Target, an Lrp/AsnC family transcriptional regulator from the TACK group: MEEKIVAYALLNISVGKEYDVINKLNTIENVAEAHIVYGEYDVVIKIEAPTLKSLEKTVMAIRKIPGVIRSTTLIST

Starting binder, a nanobody: QVQLVESGGGLVQAGGSLRLSCAASGFTSSNTATHWYRQAPGKEREWVAAISSRDGYTHYADSVKGRFTISRDNAKNTVYLQMNSLKPEDTAVYYCNVKELTPSGRFEQYWGQGTQVTVSA

In silico complex, binder last:
């Protein structure tokens, strides 16, 4: 099994759009998990990407989803 | 017992068109997304396009934007990939893939067996 880059995207979502955003995540490559959470963020996404270039593309695709206000990406070492 | 069946592959000259179909069965959820991937000999599998079953949200790889169109017929539970302006570099086995978010927050995915597309110069 090839080692992948693991990252977490922390999202703030427009009020009432949480499920709309979650439903669109299934169209995005490299998304392994998505969770609605409580606190400063609304959704946490686990990303598993084969390269940094593909990670960047995944993050950009998430940010384009209607309803995403802000996305913060934390790359795991 | 989810089943995905691709069809519509074949041999076509450069500049031509093909329409691929992915017929799905065994799903009870209406909240899935269908993806197309392709794999050329000696290359890694490459993502091509995706469409949401819920609202028709789509996006495409840069290499196919403007030439390929993904669409869904909800009544037939079938997703289509219309491929226009085909180039020899589009030659690959094309795979249908369905992704579904489980209650645990993990994505599950299902693969078809693939259909061959060959574009001659």
């Amino acid at each position: 099994m090839e080692e992948k880059i693991v990252a977490y995207a922390l999202l703030n979502i427009s009020v009432g759009k949480e499920y709309d955003v979650i439903n669109k995540l299934n169209t995005i490559e490299n998304v392994a998990e998505a969770h609605i959470v409580y606190g400063e963020y609304d959704v946490v996404i686990k990303i598993e990407a084969p390269t940094l270039k593909s990670l960047e593309k995944t993050v950009m695709a998430i940010r384009k989803i209607p309803g995403v206000i802000r996305s913060t990406t934390l790359i795991s070492t | 017992q989810v089943q995905l069946v691709e069809s519509g592959g074949g041999l076509v000259q450069a500049g031509g068109s093909l329409r691929l179909s992915c017929a799905a069965s065994g799903f009870t959820s209406s909240n899935t997304a269908t993806h197309w991937y392709r794999q050329a000999p000696g290359k890694e599998r490459e993502w091509v396009a995706a469409i949401s079953s819920r609202d028709g949200y789509t996006h495409y790889a840069d290499s196919v934007k403007g030439r390929f169109t993904i669409s869904r017929d909800n009544a037939k539970n079938t997703v289509y990939l219309q491929m226009n302006s085909l180039k020899p570099e589009d030659t690959a086995v094309y795979y249908c893939n369905v992704k579904e978010l489980t209650p645990s927050g993990r994505f599950e995915q299902y693969w078809g067996q693939g259909t061959q597309v060959t574009v001659s110069a």

The site includes the target's helical stretch I22 to T27, the following loop with I28, E29 and V31, the strand A32 to H35, and nearby P66. The binder's CDR1 and CDR2 meet the helix, while CDR3 pairs with the strand. Both chains are numbered sequentially, without an antibody scheme. Every structure, gain, loss and tie here is computed, not measured.

## Mutant 1: S104A

Is predicted binding tighter or looser after S104A? Neither, really. In CDR3, serine and alanine both only graze target H35, so the hydroxyl seems dispensable. The starting design remains the incumbent, the best so far.

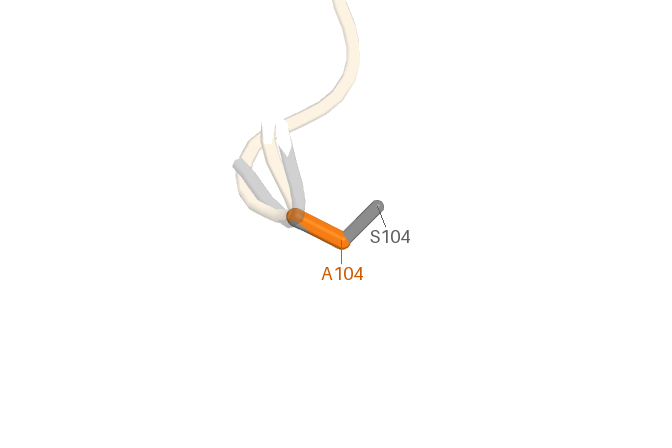
S104A, with no target residue near enough to draw; close-ups show old side chains gray, new ones orange and target residues blue. The close-ups each come from a single predicted structure, whose polar contacts are dashed; the text goes by what most predictions agree on, which may be fewer bonds.

## Mutant 2: I51G and K99R

Are I51G and K99R likely to make the binder stickier? Yes, likely stickier, and both carry forward. In CDR3, K99 only brushes target N26, whereas arginine hydrogen-bonds to the backbone of target V31. CDR2 position 51 stays marginal to the interface, while binder H35 and Y37 gain packing on target I28 and E29. Neither change can be credited alone.

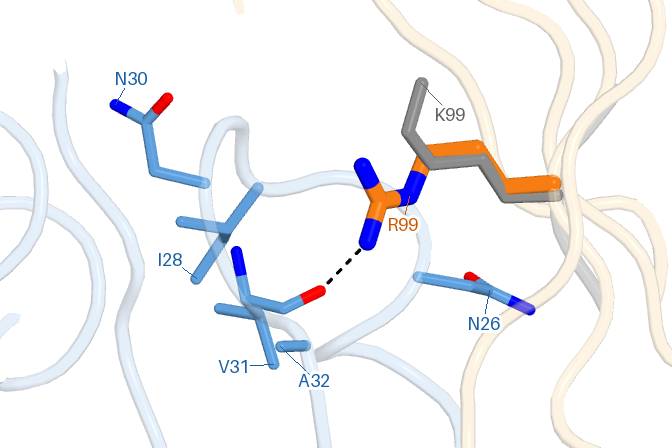
K99R beside target N26, I28, N30, V31 and A32.

## Mutant 3: A33Y and S52W

Is the A33Y, S52W mutant predicted to bind more poorly than the incumbent? Yes, far more poorly, with no reliable placement on the target. A33 in CDR1 lies against target N26 and T27, and S52 in CDR2 skims the same helix. Two large rings probably cannot fit there.

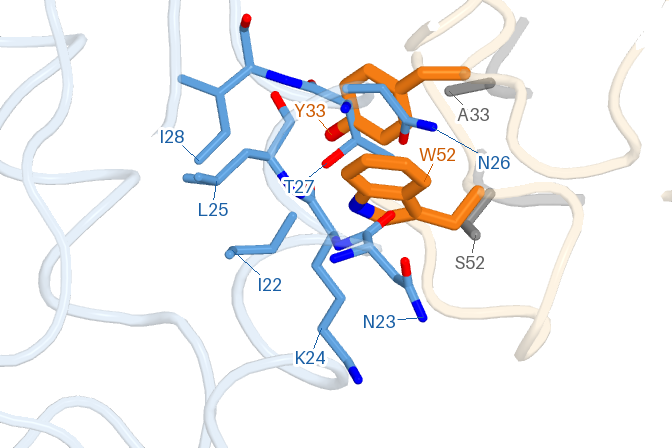
A33Y and S52W laid onto the incumbent's pose, beside target I22 to I28.

## Mutant 4: Y57H

With Y57H, would the modelled binder hold on more firmly? No, far less firmly. This CDR2 tyrosine rests on target K24, I65 and P66, but histidine keeps only K24. The smaller ring apparently cannot bridge the helix and the neighbouring loop.

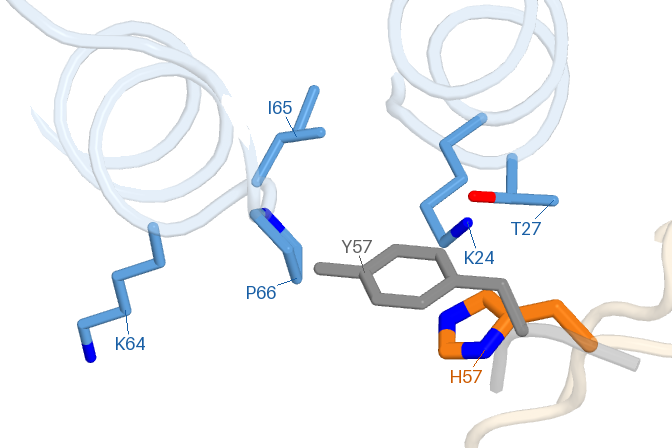
Y57H beside target K24, T27, I65 and P66.

## Mutant 5: Y57D

Does Y57D make predicted binding less effective? Yes, much less. Aspartate forms a salt bridge with target K24 but gives up I65 and P66, and binder H59 loses its hydrogen bond to the backbone of target T27. A charge pair seems a poor substitute for the ring's broad surface.

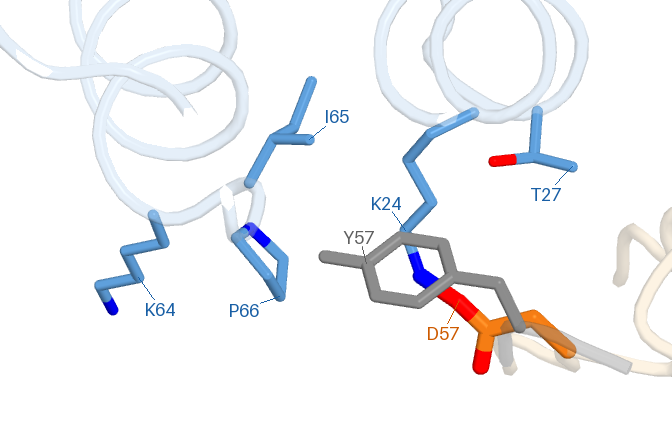
Y57D beside target K24, T27, I65 and P66.

## Mutant 6: A33T and S52P

Is the modelled complex favoured or disfavoured by A33T with S52P? Strongly disfavoured. Threonine keeps alanine's packing and adds a hydrogen bond to target N26, while proline has no lasting contact. Binder D55 also ends up near target D20, a like charge. Crowding or a distorted CDR2 could be responsible.

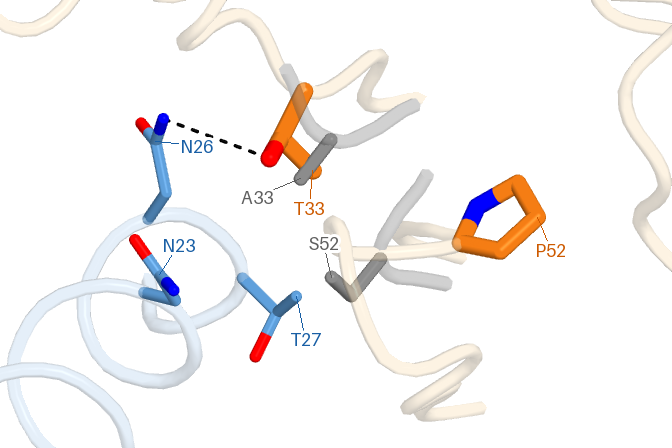
A33T and S52P beside target N23, N26 and T27.

## Mutant 7: R99Y

Is predicted binding tighter or looser after R99Y? Much looser. Tyrosine leans on target N26 but loses arginine's hydrogen bond to the backbone of target V31. With acidic target E29 nearby, a flexible, positive side chain may suit this spot better than a neutral ring.

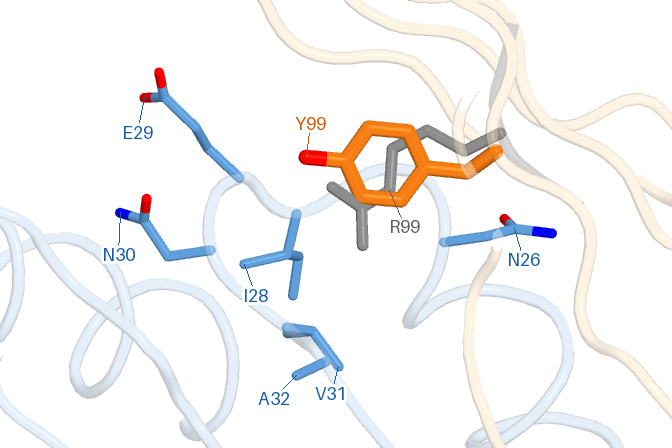
R99Y beside target N26, I28, E29 and V31.

## Mutant 8: Y57M and R106P

Are Y57M and R106P likely to make the binder stickier? No, likely far less sticky, and no dependable pose emerges. The mutant removes both the ring against target K24, I65 and P66 and the CDR3 salt bridge to target E33. Proline might also disturb the strand pairing, but the effects cannot be separated.

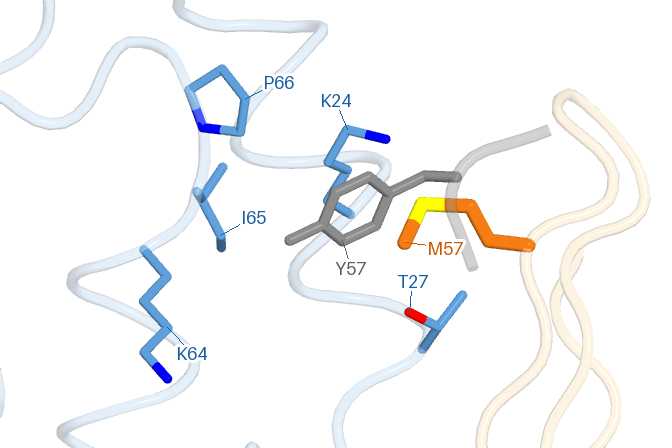
Y57M beside target K24, T27, I65 and P66.

## Mutant 9: F107M

Is F107M predicted to bind more poorly than the incumbent? No, more strongly, and it becomes the incumbent. In CDR3, methionine retains packing on target N26, V31 and A32 and the backbone bond to A32, while shedding L25, E33 and A34. Binder R106 loses its salt bridge, but Y57 gains target T27 and L101 gains target A34. Perhaps the flexible side chain lets its neighbours settle, though the contacts alone do not explain the gain.

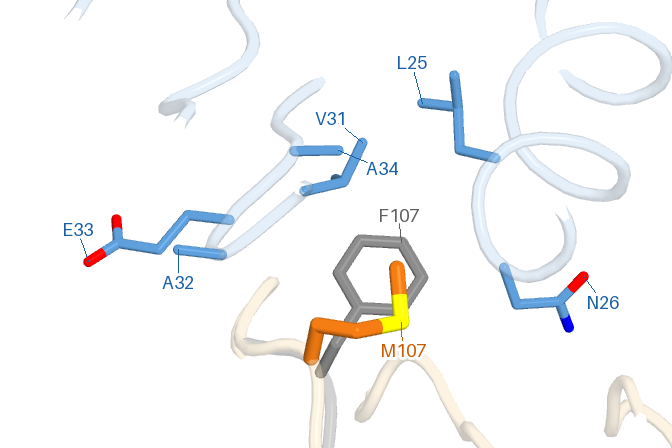
F107M beside target L25, N26 and V31 to A34.

## Mutant 10: A33S

With A33S, would the modelled binder hold on more firmly? No, less firmly. Serine keeps the packing on target N26 and T27 and adds a hydrogen bond to N26's backbone. Burying a hydroxyl here may cost more than that bond repays, which would also fit the threonine mutant.

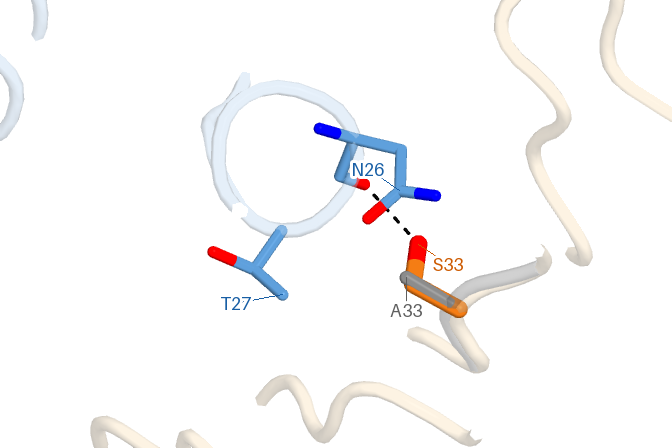
A33S beside target N26 and T27.

## Mutant 11: L101S

Does L101S make predicted binding less effective? No, it is about equally effective, and leucine stays. This CDR3 position trades packing on target A34 for a hydrogen bond to target N26, which binder N31 now bonds to as well. The exchange appears roughly even.

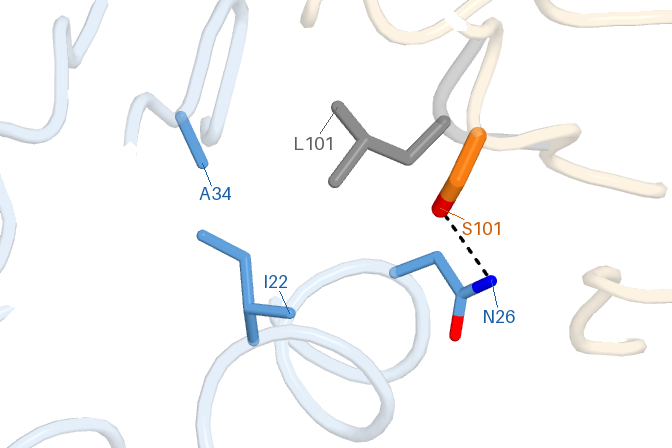
L101S beside target I22, N26 and A34.

## Mutant 12: T32K and R99K

Is the modelled complex favoured or disfavoured by T32K with R99K? Favoured, and both carry forward. In this incumbent, R99 only skims the target, no longer bonding to V31, whereas the restored lysine rests against target N26. CDR1 position 32 hardly meets N26 with either side chain. Better packing at 99 may help, but neither change is tested alone.

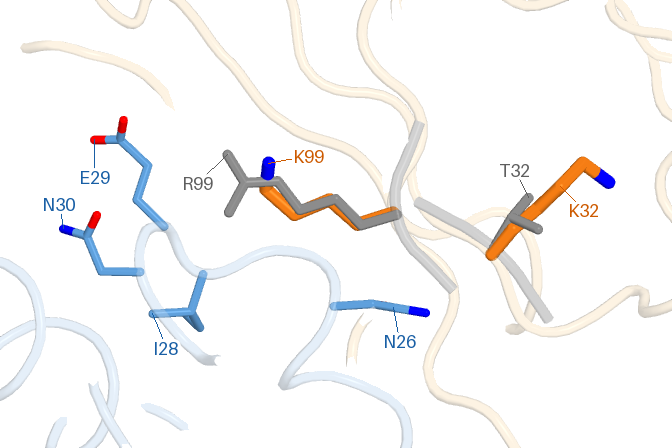
R99K and T32K beside target N26, I28, E29 and N30.

## Mutant 13: G51N

Is predicted binding tighter or looser after G51N? Neither, really, so glycine stays. Both residues only graze target T27, and binder H35 loses its packing on target I28 at no evident cost. Position 51 seems tolerant.

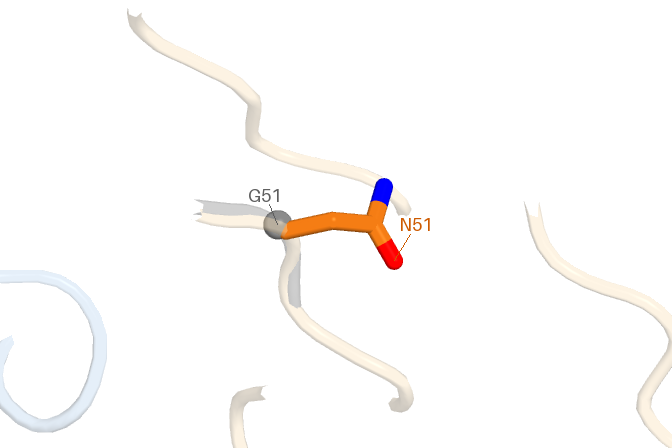
G51N, with no target residue near enough to draw.

## Mutant 14: N31V

Is N31V likely to make the binder stickier? No, likely less sticky. This CDR1 asparagine hydrogen-bonds to target N23 and N26, whereas valine merely touches N23. Binder Y57 and K99 also lose some packing. The two target amides apparently prefer a polar partner.

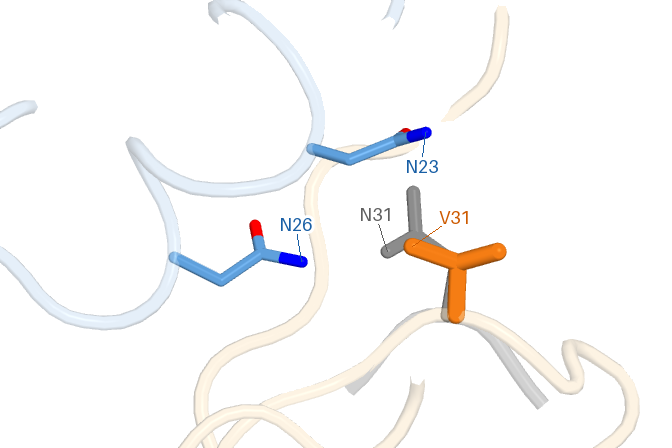
N31V beside target N23 and N26.

## Mutant 15: D55S and Y57H

Is the D55S, Y57H mutant predicted to bind more poorly than the incumbent? Yes, more poorly. CDR2 loses D55's salt bridge to target K24 and Y57's packing on target K24, T27 and P66, and neither replacement holds a steady contact. Since Y57H hurts alone, the salt bridge's own worth remains unclear.

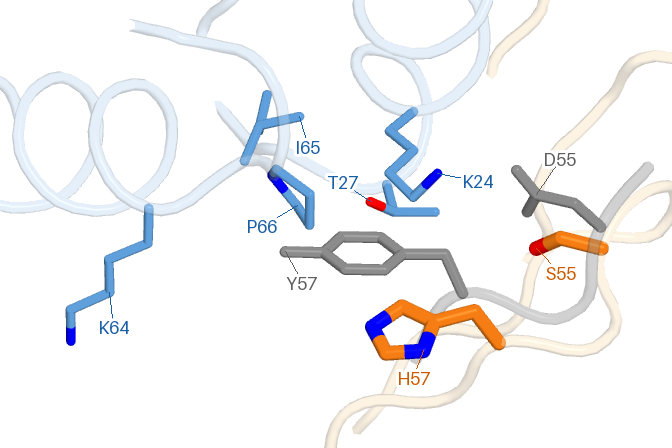
Y57H and D55S beside target K24, T27, I65 and P66.

## Mutant 16: S52Y and G105Y

With S52Y and G105Y, would the modelled binder hold on more firmly? No, less firmly. Y52 spreads over target N23, K24, N26 and T27, which serine at most brushes. In CDR3, Y105 keeps glycine's backbone bond to target A34 and adds packing on target A34 and H35. Yet binder R54 and L101 lose their contacts, suggesting that the rings displace useful neighbours.

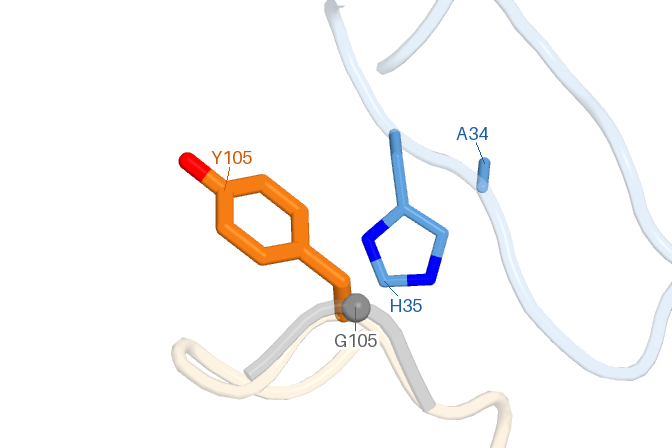
G105Y beside target A34 and H35.

## Mutant 17: R54Y and K99E

Do R54Y and K99E make predicted binding less effective? Yes, much less, leaving no trustworthy pose. In the incumbent, R54 of CDR2 rests on target N23, and K99 on target N26. Glutamate at 99 may be repelled by target E29, although R54Y could contribute too.

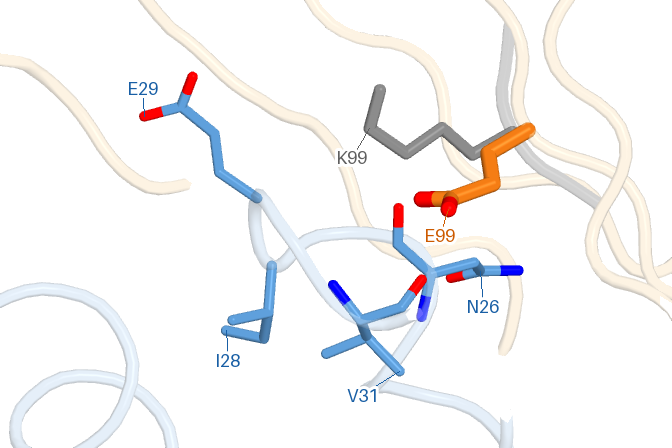
K99E laid onto the incumbent's pose, beside target N26, I28, E29 and V31.

## What the predictions favor

The best design is mutant 12, which differs from the start by T32K, I51G and F107M. It is predicted to bind far better than the start, with a confidently modelled interface.

Final binder: QVQLVESGGGLVQAGGSLRLSCAASGFTSSNKATHWYRQAPGKEREWVAAGSSRDGYTHYADSVKGRFTISRDNAKNTVYLQMNSLKPEDTAVYYCNVKELTPSGRMEQYWGQGTQVTVSA

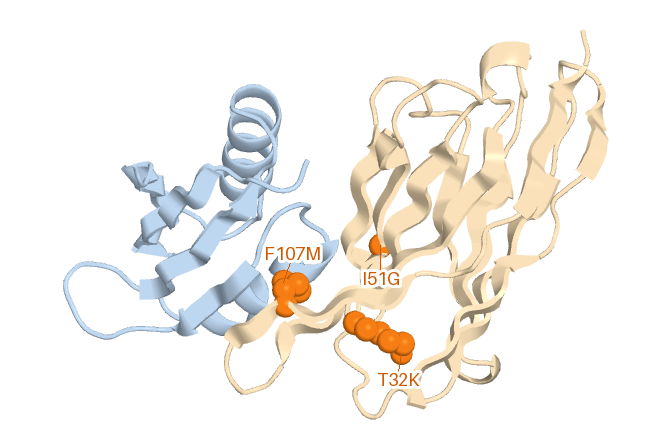
The final complex, with target pale blue, binder pale orange and side chains that differ from the start as orange spheres.

Against the target's helix, the predictions favor a polar amide at binder position 31 for N23 and N26, a small nonpolar alanine at 33, and tyrosine at 57 spanning K24, T27 and P66. Binder H35 and H59 supply hydrogen bonds to target N26 and T27, D55 pairs with target K24, and framework Y37 and W47 meet target E29, though none of these is tested alone.

In CDR3, they favor a long, positive side chain at 99, methionine over phenylalanine at 107, and backbone bonds from 105 and 107 to target A34 and A32. Positions 51, 101 and 104 tolerate the alternatives tried.

The predictions argue against shrinking Y57, adding a hydroxyl at 33, or putting valine at 31 or tyrosine at 99. Judging only from paired changes, bulk at 33, 52 or 105, proline at 52 or 106, and an acid at 99 are also best avoided.